# Mutating a minibinder against a PLD phosphodiesterase domain-containing protein

The target was a PLD phosphodiesterase domain-containing protein from Methanobacteriaceae, or possibly one domain of it.

Target sequence: MAEDNVDLKLLGQDQLLPWLQHDISQVTRSIMIVGPWLDAYFVAKVLDSMQTTKIGVRFLVRIDGDELIDAKTLSALNLARENLENFQARTIPYLHSKVILLDQAIFYLGSANWYWYSLHKSLETTITGKIDILPGLITEMDRYWEKATPLTREDLRGYHDLEPHQRDPYRYRLK

Starting binder: MNMNPKMKEVVEASVKDTLREVMKEEGMPEEEQEAVLARVTELFDQSDYDGLDKFLSDVLKFLQN

Computed backbone of the complex, before any changes:
Amino acid sequence: MAEDNVDLKLLGQDQLLPWLQHDISQVTRSIMIVGPWLDAYFVAKVLDSMQTTKIGVRFLVRIDGDELIDAKTLSALNLARENLENFQARTIPYLHSKVILLDQAIFYLGSANWYWYSLHKSLETTITGKIDILPGLITEMDRYWEKATPLTREDLRGYHDLEPHQRDPYRYRLK
Amino acid sequence: MNMNPKMKEVVEASVKDTLREVMKEEGMPEEEQEAVLARVTELFDQSDYDGLDKFLSDVLKFLQN
């Protein structure tokens, strides 16, 4: 059908997670998740939807000055690392984009952060569609990825290995 | 959803931590906060993740209205 490739879908908050999970269930090649912050709830929803843990997943998240990174995001990334066969994560300063790319073919772009509070808050809006109508998005996300600094497995385990009383509930300094 | 016990523990803790912050910020009485957190525990114990999603949405709507 010549006209179906220009469709955009506007998703309200209650629609985002079901639509995203359905599209993730069809992914066969790759997932890229871009957002300043994540939580374990969101990662669990992604893992639950995937056909196989062999699909490559790239996470791009925010890092602040003095190598500080959000603690909930680290916990979520460690969960992903433990459950994905082809896991990669990188950090980049000043990140505020909220983007998911599926098979480099479908995009999600909007205001919602990738954690349960934002996913269920009715005031968030998201658009989704075939990447053909927004090809520059892949280029921009790849540009961010190339500039970003990889997170190592040791970086991710450092926070997890702390005693509960030693953990800052909000932030963790890498190194 | 296929959550092993370790994964359940991490996800449950994350959900509860955020709920505690939101309920405290919105001034929910402690008894109601305890009831909400107990319900989350029950849903994880039952592996009722569809129920969890609906409950989280309902709590947010209640706190905003």

Every structure and binding effect described here was computed, and none was measured.

## N to H at position 4

The first variant changed the binder's N to H at position 4, and predicted affinity fell. This loop residue had only grazed target N83, and with histidine the binder could not be placed reliably. So faint a contact did not explain the loss.

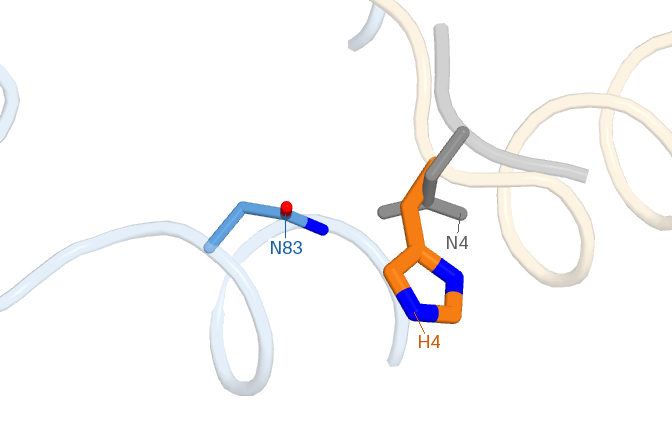
N to H at position 4 near target N83, with the old side chain gray, the new one orange and the target residue blue. In every panel, a dashed line is a polar contact in that particular model; only those that persist from model to model count as bonds in the text.

## L to R at position 52, D to L at position 53

Changing L to R at position 52 and D to L at position 53, both in helix 3, made the modelled interaction much weaker. Binder L52 had no stable contact, but D53 had hydrogen-bonded to target Y41 and formed a salt bridge with target K45. Leucine can do neither, although either mutation could have caused the uncertain pose that resulted.

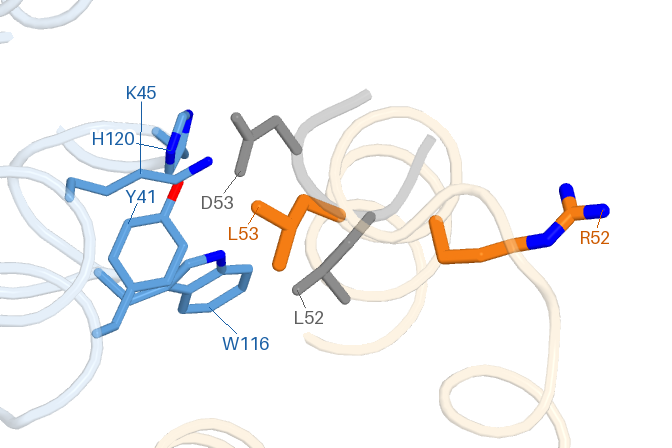
L to R at position 52 and D to L at position 53, with target Y41, K45, W116 and H120.

## L to N at position 60

With L to N at position 60, predicted affinity held about level, and the starting design remained the parent. In helix 3, leucine had rested against target W116, Y117 and H120. Asparagine instead touched and hydrogen-bonded to target K121, while binder L56 and S57 picked up H120, perhaps offsetting the lost packing.

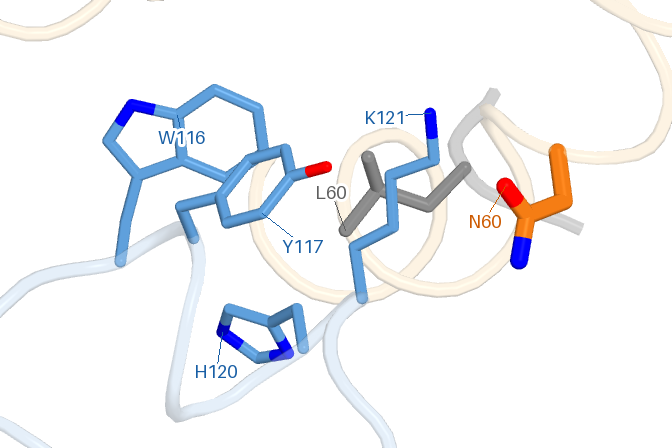
L to N at position 60, with target W116, Y117, H120 and K121.

## L to A at position 19

Predicted affinity dropped on changing L to A at position 19, in helix 1. Leucine had leaned on target W116, and alanine gave no dependable pose. In this parent, the shorter side chain may have left too little support for the tryptophan.

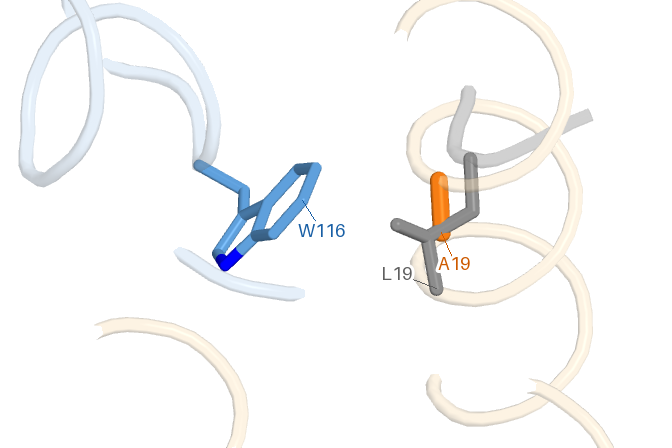
L to A at position 19, beside target W116.

## L to V at position 60

The mutation L to V at position 60 strengthened the modelled interaction, and this variant became the parent. Valine kept leucine's contacts with target W116, Y117 and H120 and added K121. Binder S57 gained a hydrogen bond to target D14, as did binder Q64 to target S122, while binder M1 lost its backbone bond to target D48. A compact hydrophobic residue may have let helix 3 settle better.

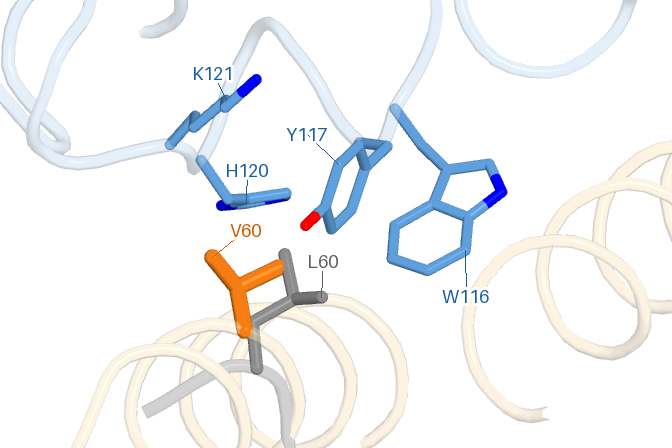
L to V at position 60, with target W116, Y117, H120 and K121.

## L to I at position 56, S to R at position 57

Pairing L to I at position 56 with S to R at position 57 sharply lowered predicted affinity. Binder L56 had lain against target Y41 and W116, while S57 had bonded to target D14 and touched H120. No reliable pose emerged, and this variant could not separate the two effects.

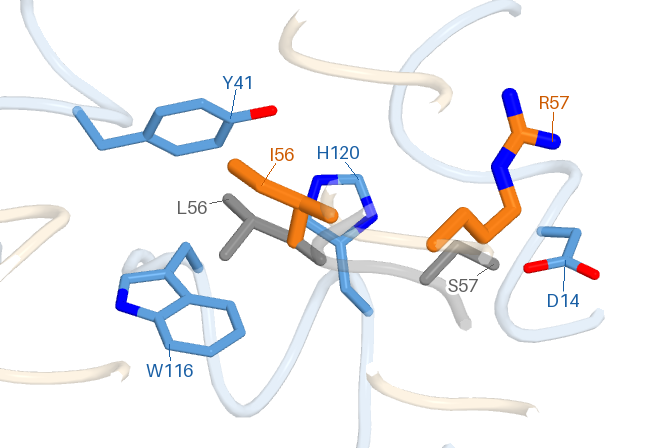
L to I at position 56 and S to R at position 57, with target D14, Y41, W116 and H120.

## L to Y at position 56

The modelled interaction became far weaker with L to Y at position 56. Leucine's packing against target Y41 and W116 gave way to an uncertain placement. That space probably suited leucine's shape better than a large, rigid ring.

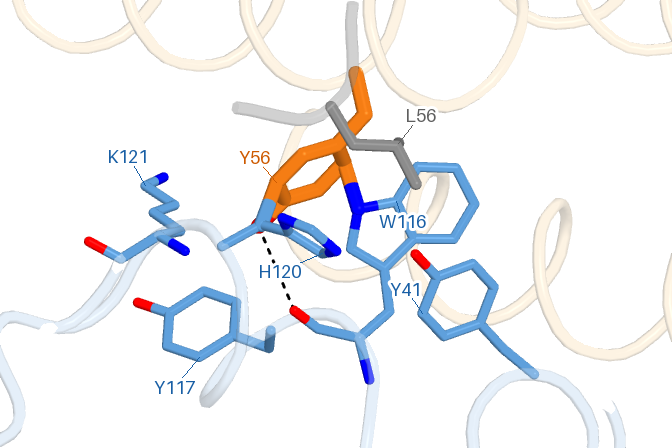
L to Y at position 56, with target Y41, W116, Y117, H120 and K121.

## Q to E at position 64

Changing Q to E at position 64 raised predicted affinity greatly, giving a new parent. Near the end of helix 3, glutamate kept glutamine's hydrogen bonds to target S122, including its backbone, and now also packed against it. Binder V60 lost contact with target W116. The negative charge may have suited nearby target K121, though no salt bridge appeared.

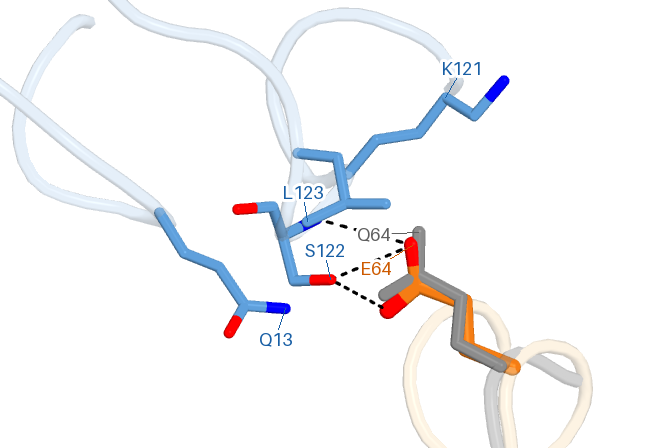
Q to E at position 64, with target Q13, K121, S122 and L123.

## V to I at position 22, V to S at position 60

Together, V to I at position 22 and V to S at position 60 greatly weakened the modelled interaction. Binder I22, in helix 1, kept target Y117 and added W116, but S60 lost target Y117 and H120, retaining only K121. Binder S57 and K61 also lost their bonds to target D14. Reduced packing at position 60 was a plausible cause, but was not isolated.

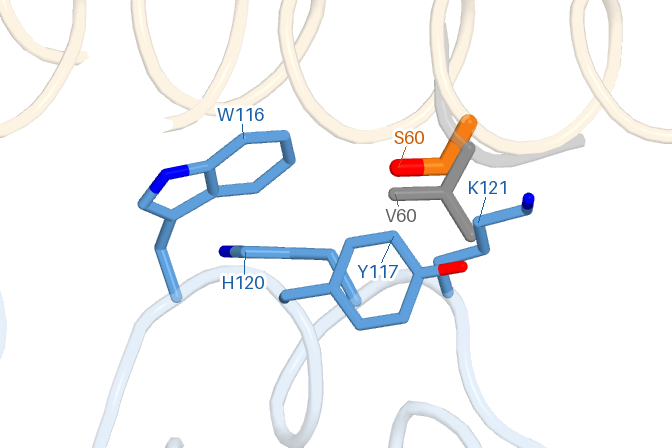
V to S at position 60, with target W116, Y117, H120 and K121.

## V to Y at position 11

Predicted affinity fell steeply with V to Y at position 11. This helix 1 valine had nestled against target A40 and Y41, whereas tyrosine yielded no trustworthy pose. The ring was probably too bulky for that spot.

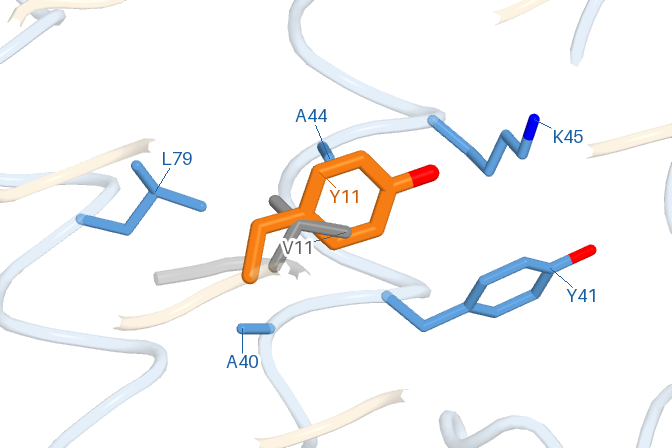
V to Y at position 11, with target A40, Y41, A44, K45 and L79.

## L to A at position 19, S to I at position 57

Combining L to A at position 19 with S to I at position 57 made the modelled interaction stronger, and both passed into the parent. Binder A19 still reached target W116, and I57 touched target H120 without serine's bond to D14. Binder S14 gained a hydrogen bond to the backbone of target A40, and binder V60 regained W116, while binder E21 lost its salt bridge to target K72.

Alanine alone had lowered predicted affinity earlier, so isoleucine may have compensated. However, the parent had also changed, and neither mutation could take sole credit.

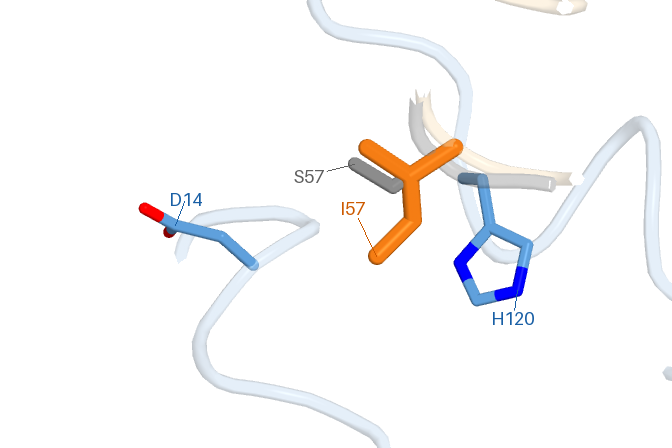
S to I at position 57, with target D14 and H120.

## V to R at position 59

The mutation V to R at position 59 cut predicted affinity heavily. Valine, in helix 3, had only brushed target W116, and arginine found no lasting partner. Binder V11, S14 and V15 lost contacts with target Y41, A40 and W116, respectively. Despite gains elsewhere, this suggested an unfavorable shift of helix 1.

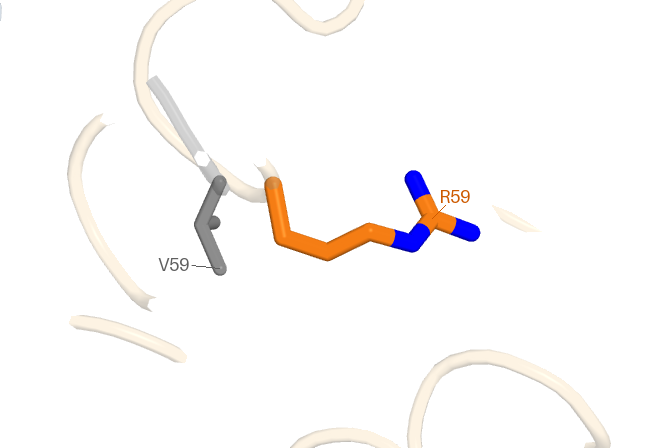
V to R at position 59, with the old binder laid onto the new pose and no target residue close enough to draw.

## V to T at position 10

Changing V to T at position 10 left the modelled interaction much as it was, so the parent stayed. Both side chains skimmed target A40 and S75 from helix 1, and their similar shapes probably made the exchange harmless.

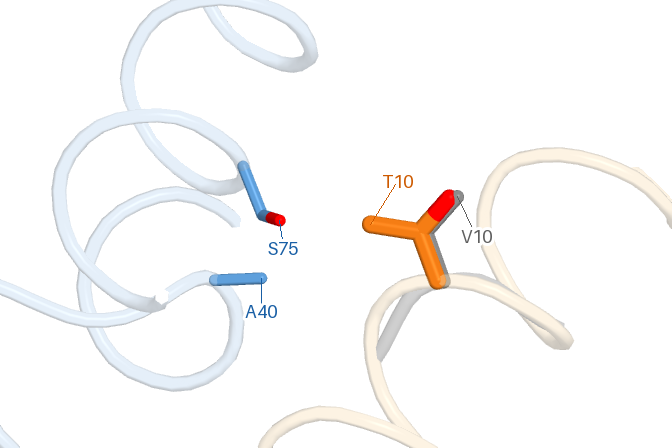
V to T at position 10, with target A40 and S75.

## M to Q at position 1

Predicted affinity hardly moved with M to Q at position 1, which was not kept. Methionine had covered target A44, K45 and D48, while glutamine only grazed D48. That packing from the terminal loop apparently contributed little.

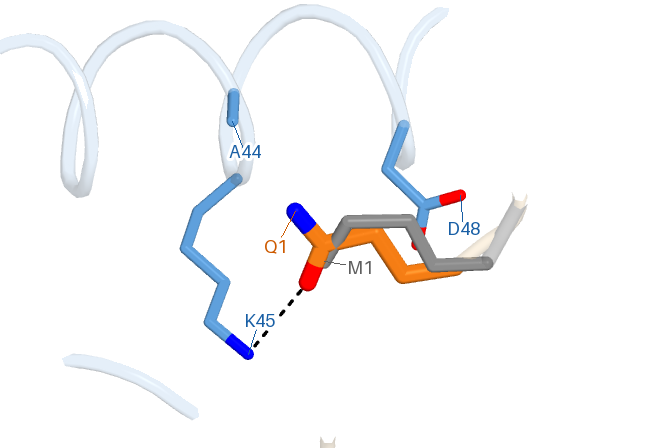
M to Q at position 1, with target A44, K45 and D48.

## E to F at position 21

The variant with E to F at position 21 roughly matched the parent in predicted affinity and was set aside. Both residues lay against target Y170, and binder L52 gained contact with target Y41. This helix 1 position did not seem to need a negative charge.

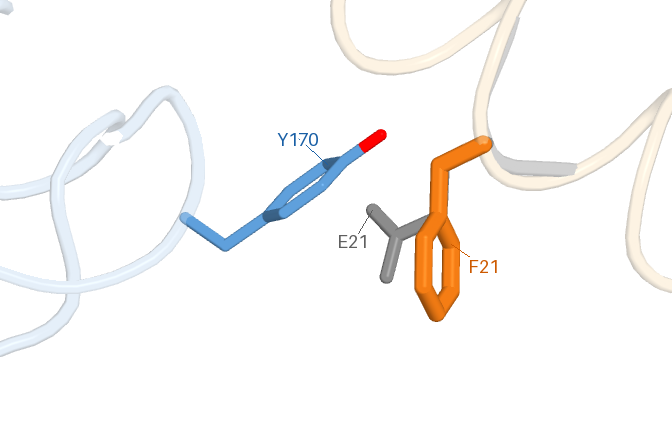
E to F at position 21, beside target Y170.

## T to S at position 18, E to R at position 21

With T to S at position 18 and E to R at position 21, the modelled interaction weakened sharply. Binder S18 kept target W116 but lost Y115, and R21 met target Y117 instead of Y170. Binder V11 also traded target A40 and Y41 for A44. Either mutation might have displaced helix 1.

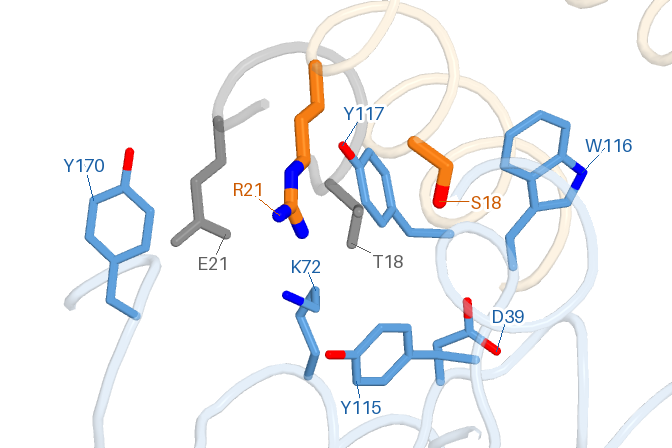
T to S at position 18 and E to R at position 21, with target D39, K72, Y115, W116, Y117 and Y170.

## L to I at position 56

On its own, L to I at position 56 brought a large fall in predicted affinity. Isoleucine retained target Y41 and W116 and added H120, but binder V11 lost Y41. Branching closer to the backbone may have disturbed the fit, suggesting, as tyrosine had, that shape mattered here.

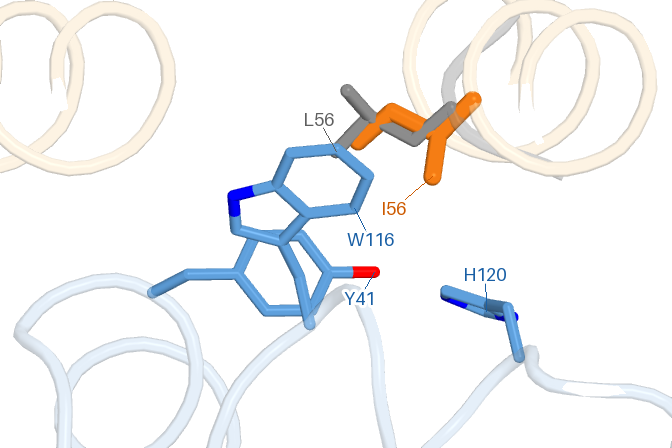
L to I at position 56, with target Y41, W116 and H120.

## The resulting design and what the target favored

The best design carried L to A at position 19, S to I at position 57, L to V at position 60 and Q to E at position 64. Its interface was confidently modelled, and its predicted affinity stood far above that of the starting binder.

Final sequence: MNMNPKMKEVVEASVKDTAREVMKEEGMPEEEQEAVLARVTELFDQSDYDGLDKFLIDVVKFLEN

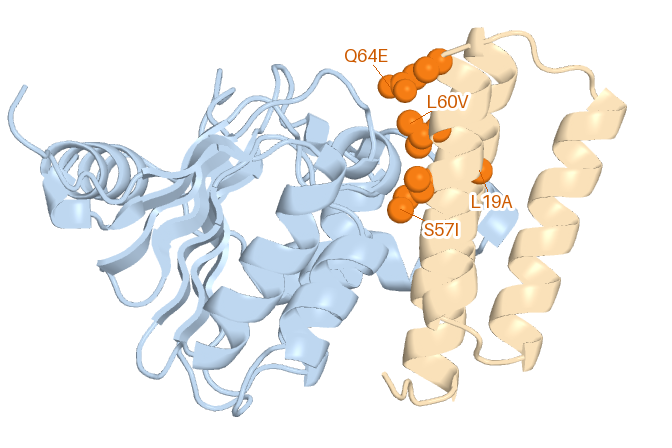
The whole final complex, with the target pale blue, the binder pale orange and side chains that differ from the start as orange spheres.

The predictions favored two helices fitted closely around the target's aromatic Y41, W116, Y117 and H120. In binder helix 1, that meant modest side chains at V11, V15, T18 and V22. In helix 3, it meant leucine at 56, compact valine at 60 and isoleucine at 57, the last tested only alongside A19. Polar contacts completed the interface, with binder D53 facing target Y41 and K45, and glutamate strongly preferred to glutamine at 64, beside target S122.

Binder positions 1, 10 and 21 each tolerated a single mutation without gain. The predictions argued against tyrosine at 11 or 56, isoleucine at 56, arginine at 59 and histidine at 4. Less certainly, because these came only in pairs, they also discouraged removing D53, shrinking 18 or 60 to serine, and placing arginine at 21, 52 or 57.